The target is a leucine-rich repeat protein (two repeat copies) from Symmachiella macrocystis, possibly a single domain of it: MDHDFQRVVSIEGSANHLRPAANHLRWLRNVEYVLLREATDEDLAYIGQFTELKILDLRYCEKITDTGLQHLLSLTKVEDLDLSETAVTFDGVRQLYVLHNLQRLDLGGLELNEAQRDELQQALPGCEVTRY

The starting binder is a nanobody, numbered sequentially along its chain: QVQLQESGGGLVQAGGSLRLSCAVSGSSFFILDRDWYRQAPGKQRELVASLTSGGYAIYADSVKGRFTITRDNAKNTVYLQMNSLKPEDTAVYYCHALLYLRGSYRPYGRYWGQGTQVTVSS

Computed backbone of the complex, before any changes:
């Protein structure tokens, strides 16, 4: 039985623990789900190497800012991105408009006015933008 | 045909406790993430607690120290222990899970329960 197939498609844990192993992560294949806690903008550079990623959960990573989102633009297959309770702003979220496979974007904790919601809906029409 | 079923809601006095359960039924899945959300009348749904497959838990600030999310993987069940309940905890509580469905063309799916009412009286 291919245990690695069932386990390798997901990575979860603290970014503090992943950072020392970052050089070894690049040879992992078929990483489709990543959940990180305590991640910073710099940690996202390694996440940006997982080009098969489908789901990225960064809830409560309070040190992730608009700058870190630049590292996620290579994740062209990502369908589900949770940025709730991070330090991103609407301006940063606009960077994500290039992610055409995005089907769900969670922005809990980010206050959006009506115009901002309309812009998101127009830019990502196939994406459900949720706030929790 | 995955189904999520909540139980354990009800009426309780302020200061009391309740334990919510959510059983995930179906075949050929692996639970990647399990959450509790709540929605009070006239308010947006909000995350209450989340528990990853590896046991890493997150809580909303409003419930930290009072609520605990746990799991029983043998029963595919997630629990929410709610202590020191307050009237502002009154809401419908929803179970939510992210699953990997073995053998499916689209193996990642998000599923919601029907909700269970929690009412905290003063």
């Amino acid at each position: 039985m291919d245990h690695d197939f069932q386990r390798v498609v997901s990575i979860e844990g603290s970014a503090n623990h992943l950072r020392p192993a970052a050089n070894h992560l690049r040879w992992l294949r078929n990483v489709e789900y990543v959940l990180l806690r305590e991640a910073t903008d710099e940690d996202l550079a390694y996440i940006g190497q997982f080009t098969e990623l489908k789901i990225l959960d960064l809830r409560y990573c309070e040190k992730i800012t608009d700058t870190g989102l630049q590292h996620l633009l290579s994740l062209t297959k990502v369908e589900d991105l949770d940025l709730s309770e991070t330090a991103v702003t609407f301006d940063g979220v606009r960077q994500l408009y290039v992610l055409h496979n995005l089907q769900r974007l969670d922005l809990g904790g980010l206050e959006l006015n009506e115009a901002q919601r309309d812009e998101l809906q127009q830019a990502l029409p196939g994406c459900e933008v949720t706030r929790y | 045909q995955v189904q999520l079923q909540e139980s354990g809601g009800g009426l309780v006095q302020a200061g009391g406790s309740l334990r919510l359960s959510c059983a995930v039924s179906g075949s050929s899945f692996f639970i990647l993430d399990r959450d509790w959300y709540r929605q009070a009348p006239g308010k947006q749904r909000e995350l209450v607690a989340s528990l990853t497959s590896g046991g890493y838990a997150i809580y909303a600030d409003s419930v930290k120290g009072r609520f605990t999310i746990t799991r029983d993987n043998a029963k595919n069940t997630v629990y929410l222990q709610m202590n020191s309940l307050k009237p502002e905890d009154t809401a419908v509580y929803y179970c939510h899970a992210l699953l990997y469905l073995r053998g499916s063309y689209r193996p990642y799916g998000r599923y919601w329960g029907q909700g269970t009412q929690v009412t905290v009286s003063s």

The site spans the target's strands and neighbouring loops. Exposed Tyr33, Leu35 and Ile55 offer nonpolar surface among charged residues such as Glu12, Glu32, Arg37, Arg59 and Asp80. The binder's CDR1 forms salt bridges with target Arg59, CDR2 hydrogen-bonds to Glu12, CDR3 covers Ile55, and the framework meets Tyr60 and Tyr132. Every structure and outcome here is computed, not measured in a laboratory.

The first mutant combines p.Ser53Gly and p.Tyr59Val, which are predicted to weaken binding. Glycine lacks the hydroxyl of binder Ser53, and a hydrogen bond to target Glu12 fades to a glancing contact. Binder Val59 also gives up tyrosine's faint touch on target Tyr60. The lost bond is a plausible cause, although neither edit is isolated.

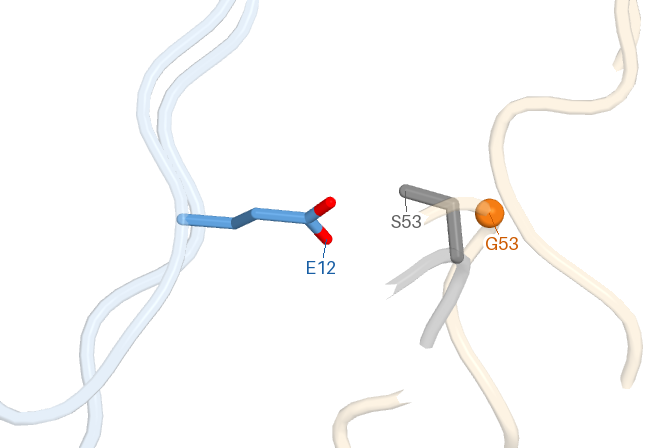
Binder edit p.Ser53Gly beside target Glu12, with the old side chain gray, the new one orange and target residues blue. The close-ups each come from a single predicted structure, whose polar contacts are dashed; a bond that most other predictions lack is treated as absent in the text.

With p.Phe29Ile and p.Leu98Met, the binder is likely better than the running best, and both edits are carried forward. Binder position 29 makes no lasting contact either way. In CDR3, Met98 keeps leucine's contact with target Ile55 but leaves Tyr33. Elsewhere, binder Asp33, Ser50 and Tyr56 gain contacts with target Leu35, Arg37 and Ser14, respectively, so the benefit may be indirect.

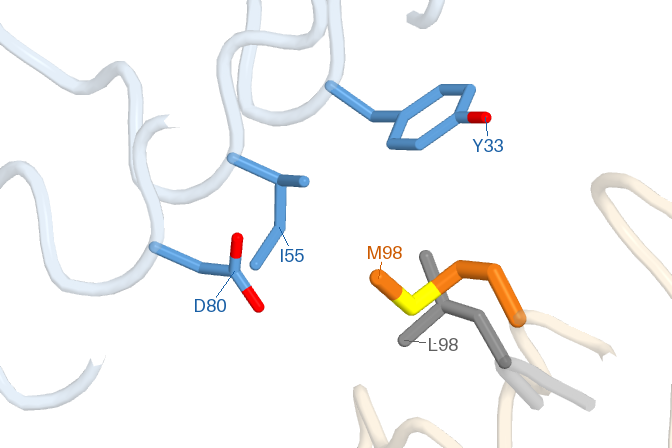
Binder edit p.Leu98Met with target Tyr33, Ile55 and Asp80.

The CDR1 edit p.Leu32Tyr seems to hurt predicted binding badly. Binder Leu32 rests against target Tyr33, whereas the mutant cannot be placed reliably. A larger, more rigid side chain may be harder to accommodate against that ring.

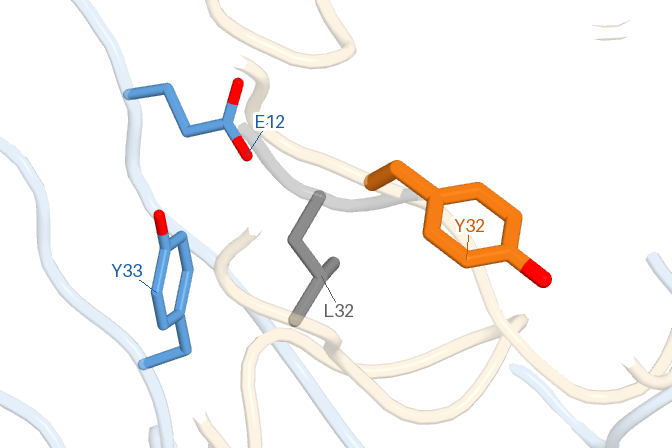
Binder edit p.Leu32Tyr, overlaid on the earlier pose, with target Glu12 and Tyr33.

In the mutant pairing p.Leu32Tyr with p.Tyr56Leu, the modelled interaction is much weaker. In the running best, Tyr56 of CDR2 lies against target Ser14 and Arg37 and hydrogen-bonds to Glu38. No dependable pose emerges, but p.Leu32Tyr does that alone, so little can be learned about Leu56.

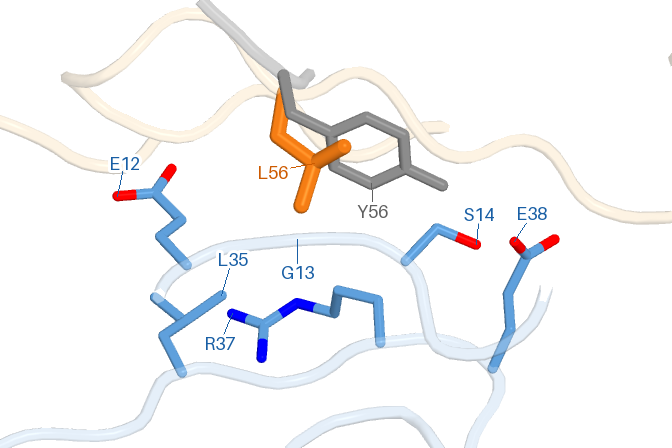
Binder edit p.Tyr56Leu with target Glu12, Gly13, Ser14, Leu35, Arg37 and Glu38.

The predicted effect of p.Leu99Ala is a large decrease in binding. Neither side chain steadily touches the target, yet binder Arg106 loses its salt bridge to target Glu79, and packing on target Glu32 and Leu35 is lost. New polar contacts to target Tyr60 and Asp106 evidently do not compensate. Binder Leu99 may support the shape of CDR3.

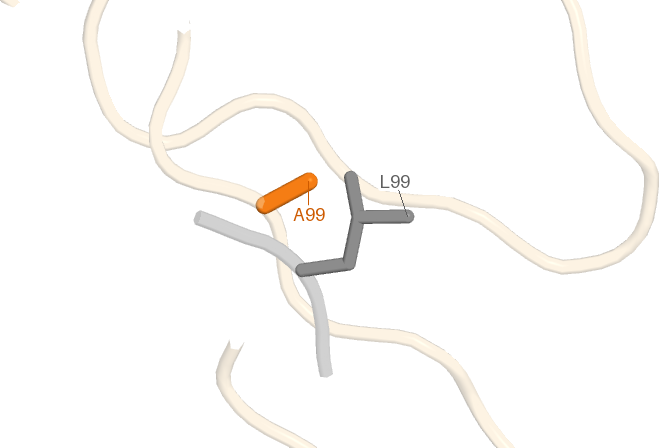
Binder edit p.Leu99Ala, with no target residue close enough to draw.

What p.Asp33Val does to predicted binding is weaken it sharply. Binder Asp33, in CDR1, touches target Leu35 and forms a salt bridge with Arg59, despite lying near the like charge of Asp57. With valine, the pose is uncertain. The salt bridge probably outweighs the repulsion.

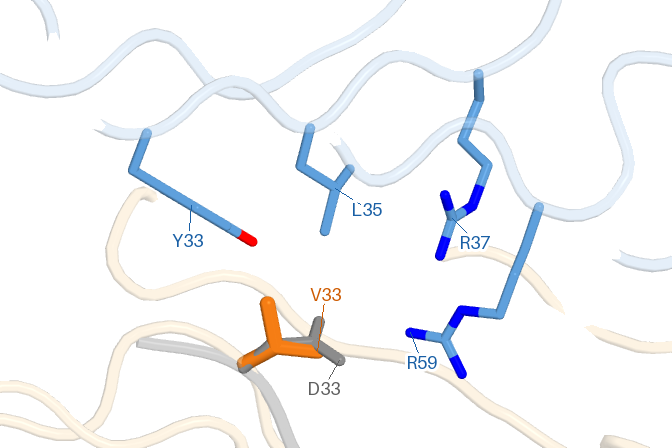
Binder edit p.Asp33Val with target Tyr33, Leu35, Arg37 and Arg59.

Together, p.Asp33Val and p.Tyr56Leu likely make a far poorer binder than the running best. The carboxylate facing target Arg59 and the hydroxyl facing Glu38 are both removed, and no convincing complex forms. Since p.Asp33Val is damaging alone, the role of Leu56 remains open.

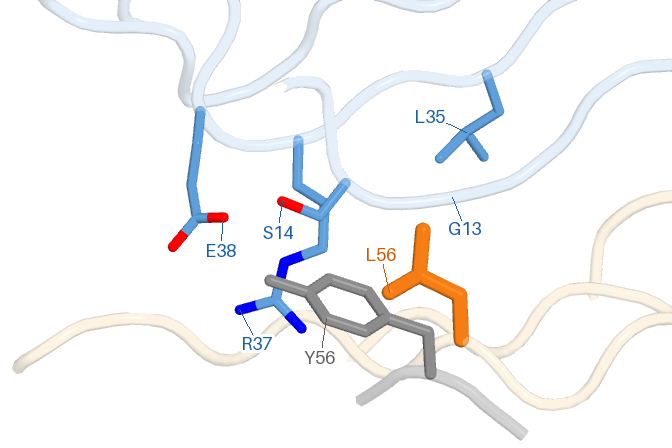
Binder edit p.Tyr56Leu with target Gly13, Ser14, Leu35, Arg37 and Glu38.

The CDR2 edits p.Thr52Ser and p.Tyr56Leu seem to help predicted binding, and this mutant becomes the running best. Binder Ser52 keeps threonine's packing on target Leu35 and adds a hydrogen bond to Glu12. Binder Leu56 trades tyrosine's contacts for packing on target Gly13, while hydrogen bonds from binder Tyr37 and Ser50 lapse. Smaller side chains may let the loop settle against this strand, though the credit cannot be divided.

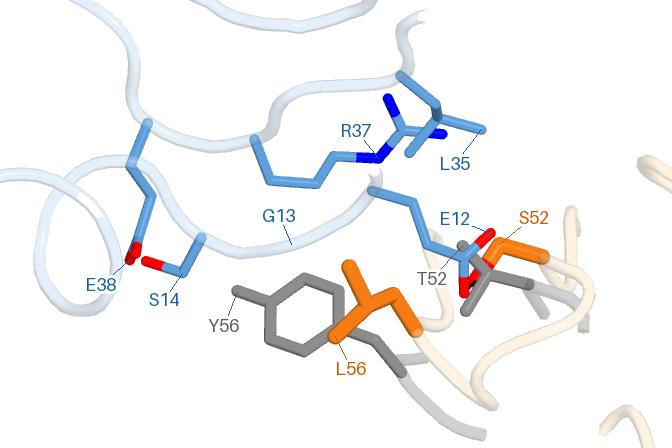
Binder edits p.Tyr56Leu and p.Thr52Ser with target Glu12, Gly13, Ser14, Leu35, Arg37 and Glu38.

In the mutant carrying p.Asp33Val and p.Tyr108Phe, the computed interaction is greatly weakened. Tyr108 of CDR3 normally hydrogen-bonds to target Glu32 and lies against Glu32, Lys54 and Ile55. No trustworthy pose shows what phenylalanine does, and losing the salt bridge to target Arg59 could suffice to explain the result.

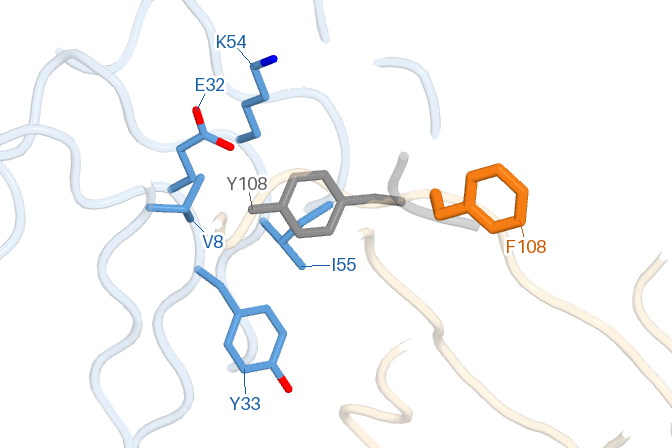
Binder edit p.Tyr108Phe, overlaid on the earlier pose, with target Val8, Glu32, Tyr33, Lys54 and Ile55.

For p.Leu56Pro, the prediction is a steep fall in binding. Binder Pro56 contacts target Arg37 instead of Gly13, and binder Ser52 loses its hydrogen bond to Glu12. Proline restricts the backbone and lacks an amide hydrogen, so it may distort CDR2.

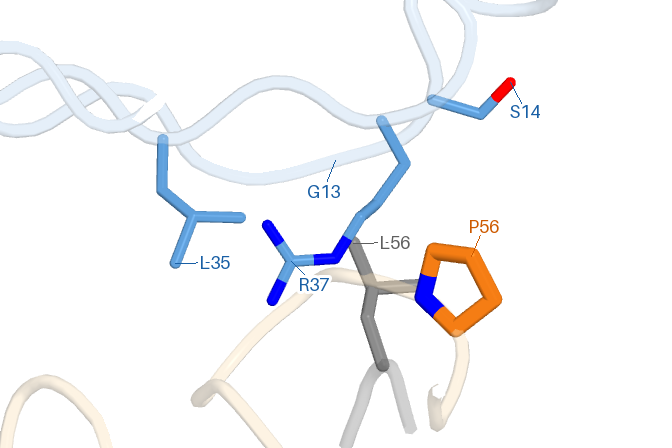
Binder edit p.Leu56Pro with target Gly13, Ser14, Leu35 and Arg37.

The edits p.Gly54Ala and p.Tyr108Phe leave predicted binding about as it is, and the running best stands. Binder Ala54 retains the backbone hydrogen bond to target Glu12 and adds packing there. Binder Phe108 loses the hydrogen bond to target Glu32 and contact with Lys54, but packs on Glu32, Tyr33 and Ile55. The hydroxyl appears dispensable, unless gains mask its loss.

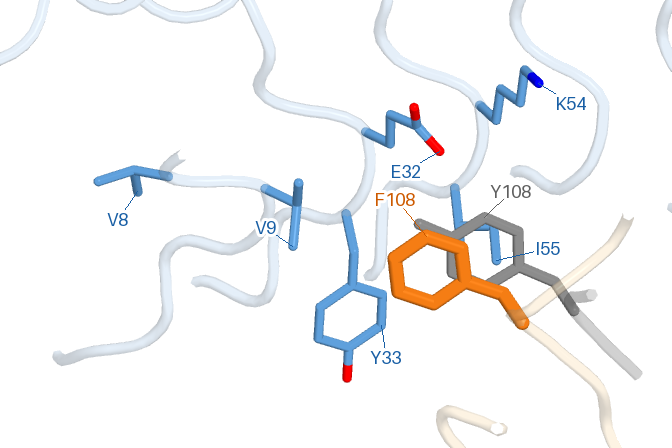
Binder edit p.Tyr108Phe with target Val8, Val9, Glu32, Tyr33, Lys54 and Ile55.

With p.Leu32Ile and p.Leu56Ile, the binder is likely much poorer than the running best. Binder Ile32 still meets target Tyr33. Binder Ile56 adds target Leu35 and Arg37 to its Gly13 contact, while binder Ile58 loses Arg37. These contacts hardly explain so large a drop; branching next to the backbone may suit one or both loops poorly.

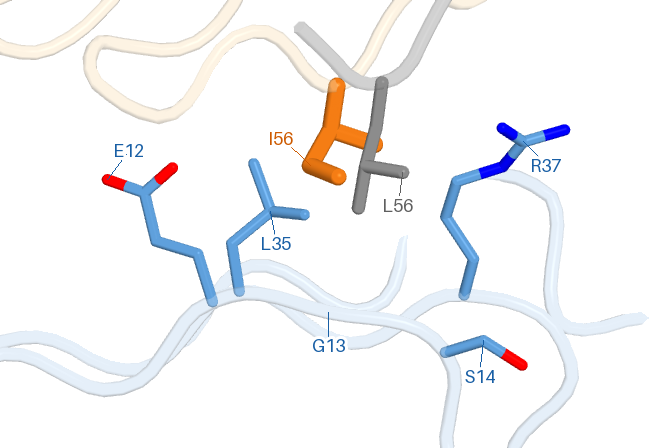
Binder edit p.Leu56Ile with target Glu12, Gly13, Ser14, Leu35 and Arg37.

The reversion p.Met98Leu seems to help predicted binding and is carried forward. Binder Leu98 reaches target Tyr33 as well as Ile55, although binder Ser53 loses a backbone hydrogen bond to Glu12. Branched leucine probably fills this nonpolar patch better than flexible methionine. The earlier gain may therefore have come from p.Phe29Ile, though the background has since changed.

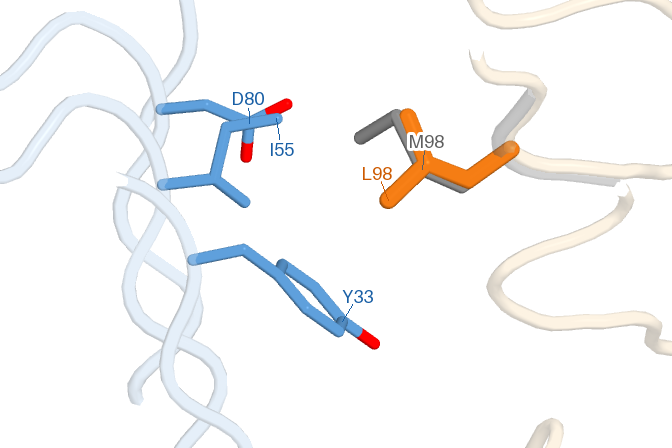
Binder edit p.Met98Leu with target Tyr33, Ile55 and Asp80.

When p.Leu32Tyr is made in this new running best, the modelled interaction is severely weakened. Leucine's contact with target Tyr33 again gives way to an unresolved pose, so the intervening edits do not make tyrosine acceptable.

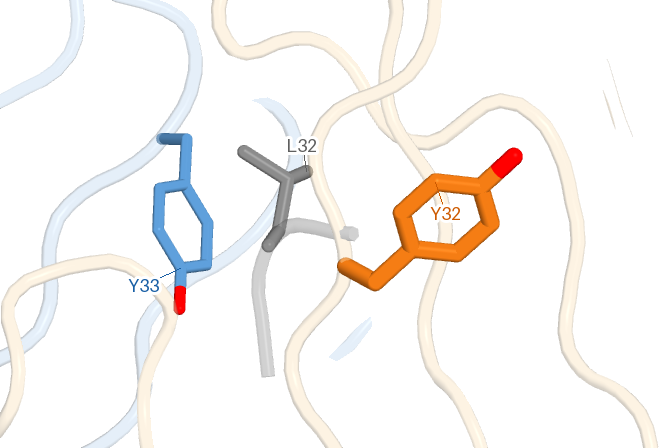
Binder edit p.Leu32Tyr, overlaid on the earlier pose, with target Tyr33.

The expected result of p.Leu32Tyr with p.Leu101Val is a large loss of binding. Binder Leu101, in CDR3, has no stable target contact, and the mutant has no reliable placement. Disturbed packing on target Tyr33 could account for this without any contribution from Val101.

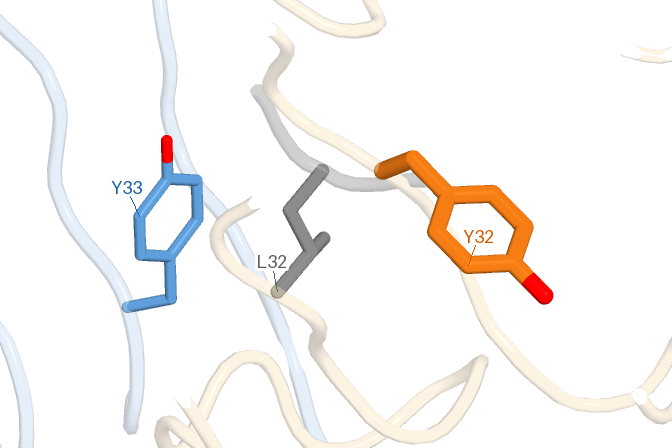
Binder edit p.Leu32Tyr from the double mutant, overlaid on the earlier pose, with target Tyr33.

Combining p.Leu32Tyr with p.Asp33Val weakens predicted binding, though less drastically than either edit has alone. Here binder Tyr32 does pack on target Tyr33, so the ring is not strictly excluded. Binder Val33 only grazes target Tyr33 and Arg59, losing the salt bridge, while binder Tyr37 gains a hydrogen bond to Arg59. The contacts do not establish why the pair is milder.

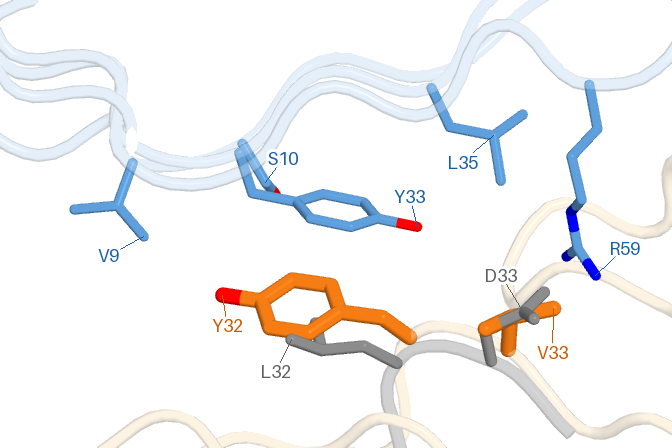
Binder edits p.Leu32Tyr and p.Asp33Val with target Val9, Ser10, Tyr33, Leu35 and Arg59.

With p.Phe30Glu and p.Ala57Gln, the binder is likely far poorer than the running best. Neither position holds a steady target contact before or after, yet the pose shifts. Binder Tyr105 and Pro107 gain packing, but Ser52 leaves target Leu35, Leu98 leaves Tyr33, and Tyr108 loses its hydrogen bond to Glu32. One or both polar replacements may alter loop shape.

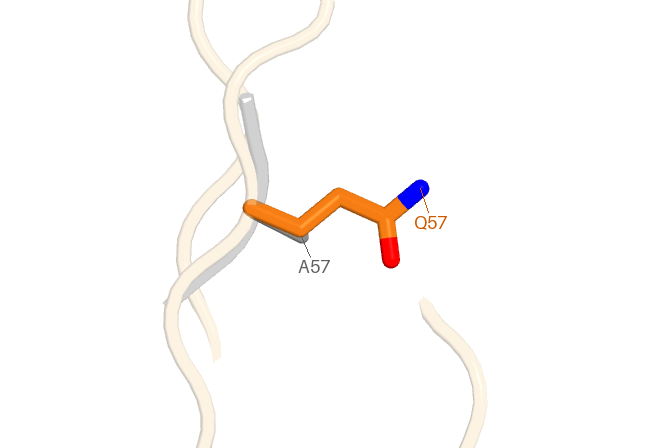
Binder edit p.Ala57Gln, with no target residue close enough to draw.

The best design overall carries p.Phe29Ile, p.Thr52Ser and p.Tyr56Leu. It has a confidently modelled interface and is predicted to bind far better than the start: QVQLQESGGGLVQAGGSLRLSCAVSGSSIFILDRDWYRQAPGKQRELVASLSSGGLAIYADSVKGRFTITRDNAKNTVYLQMNSLKPEDTAVYYCHALLYLRGSYRPYGRYWGQGTQVTVSS

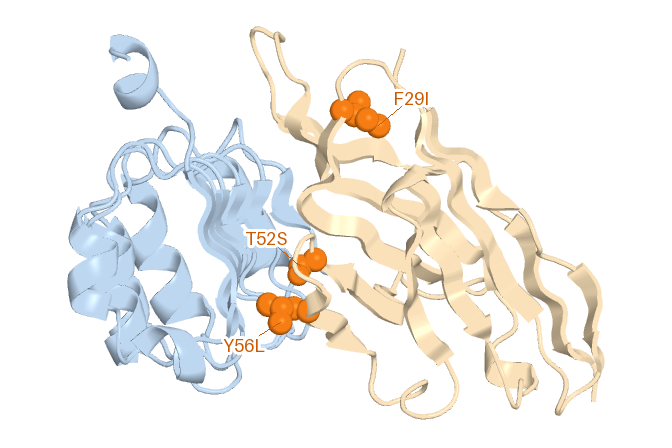
The final complex, with the target pale blue, the binder pale orange and side chains differing from the start as orange spheres.

For this target, the predictions favor leucines at binder positions 32 and 98 and an aromatic ring at 108, together covering target Tyr33 and Ile55. They favor Asp33, which joins binder Asp35 in pairing with target Arg59. In CDR2, they favor small hydrogen-bonding residues at 52 to 54 facing target Glu12, with Leu56 against Gly13. Binder Arg110 pairs with target Asp80, and framework residues cover Tyr60 and Tyr132, although no edit tests these contacts.

The predictions disfavor tyrosine at binder position 32, valine at 33, proline at 56, and isoleucine at 32 and 56 together. They also warn against shrinking binder Leu99 or making positions 30 and 57 polar together, since residues that never steadily touch the target may still hold the binding loops in place.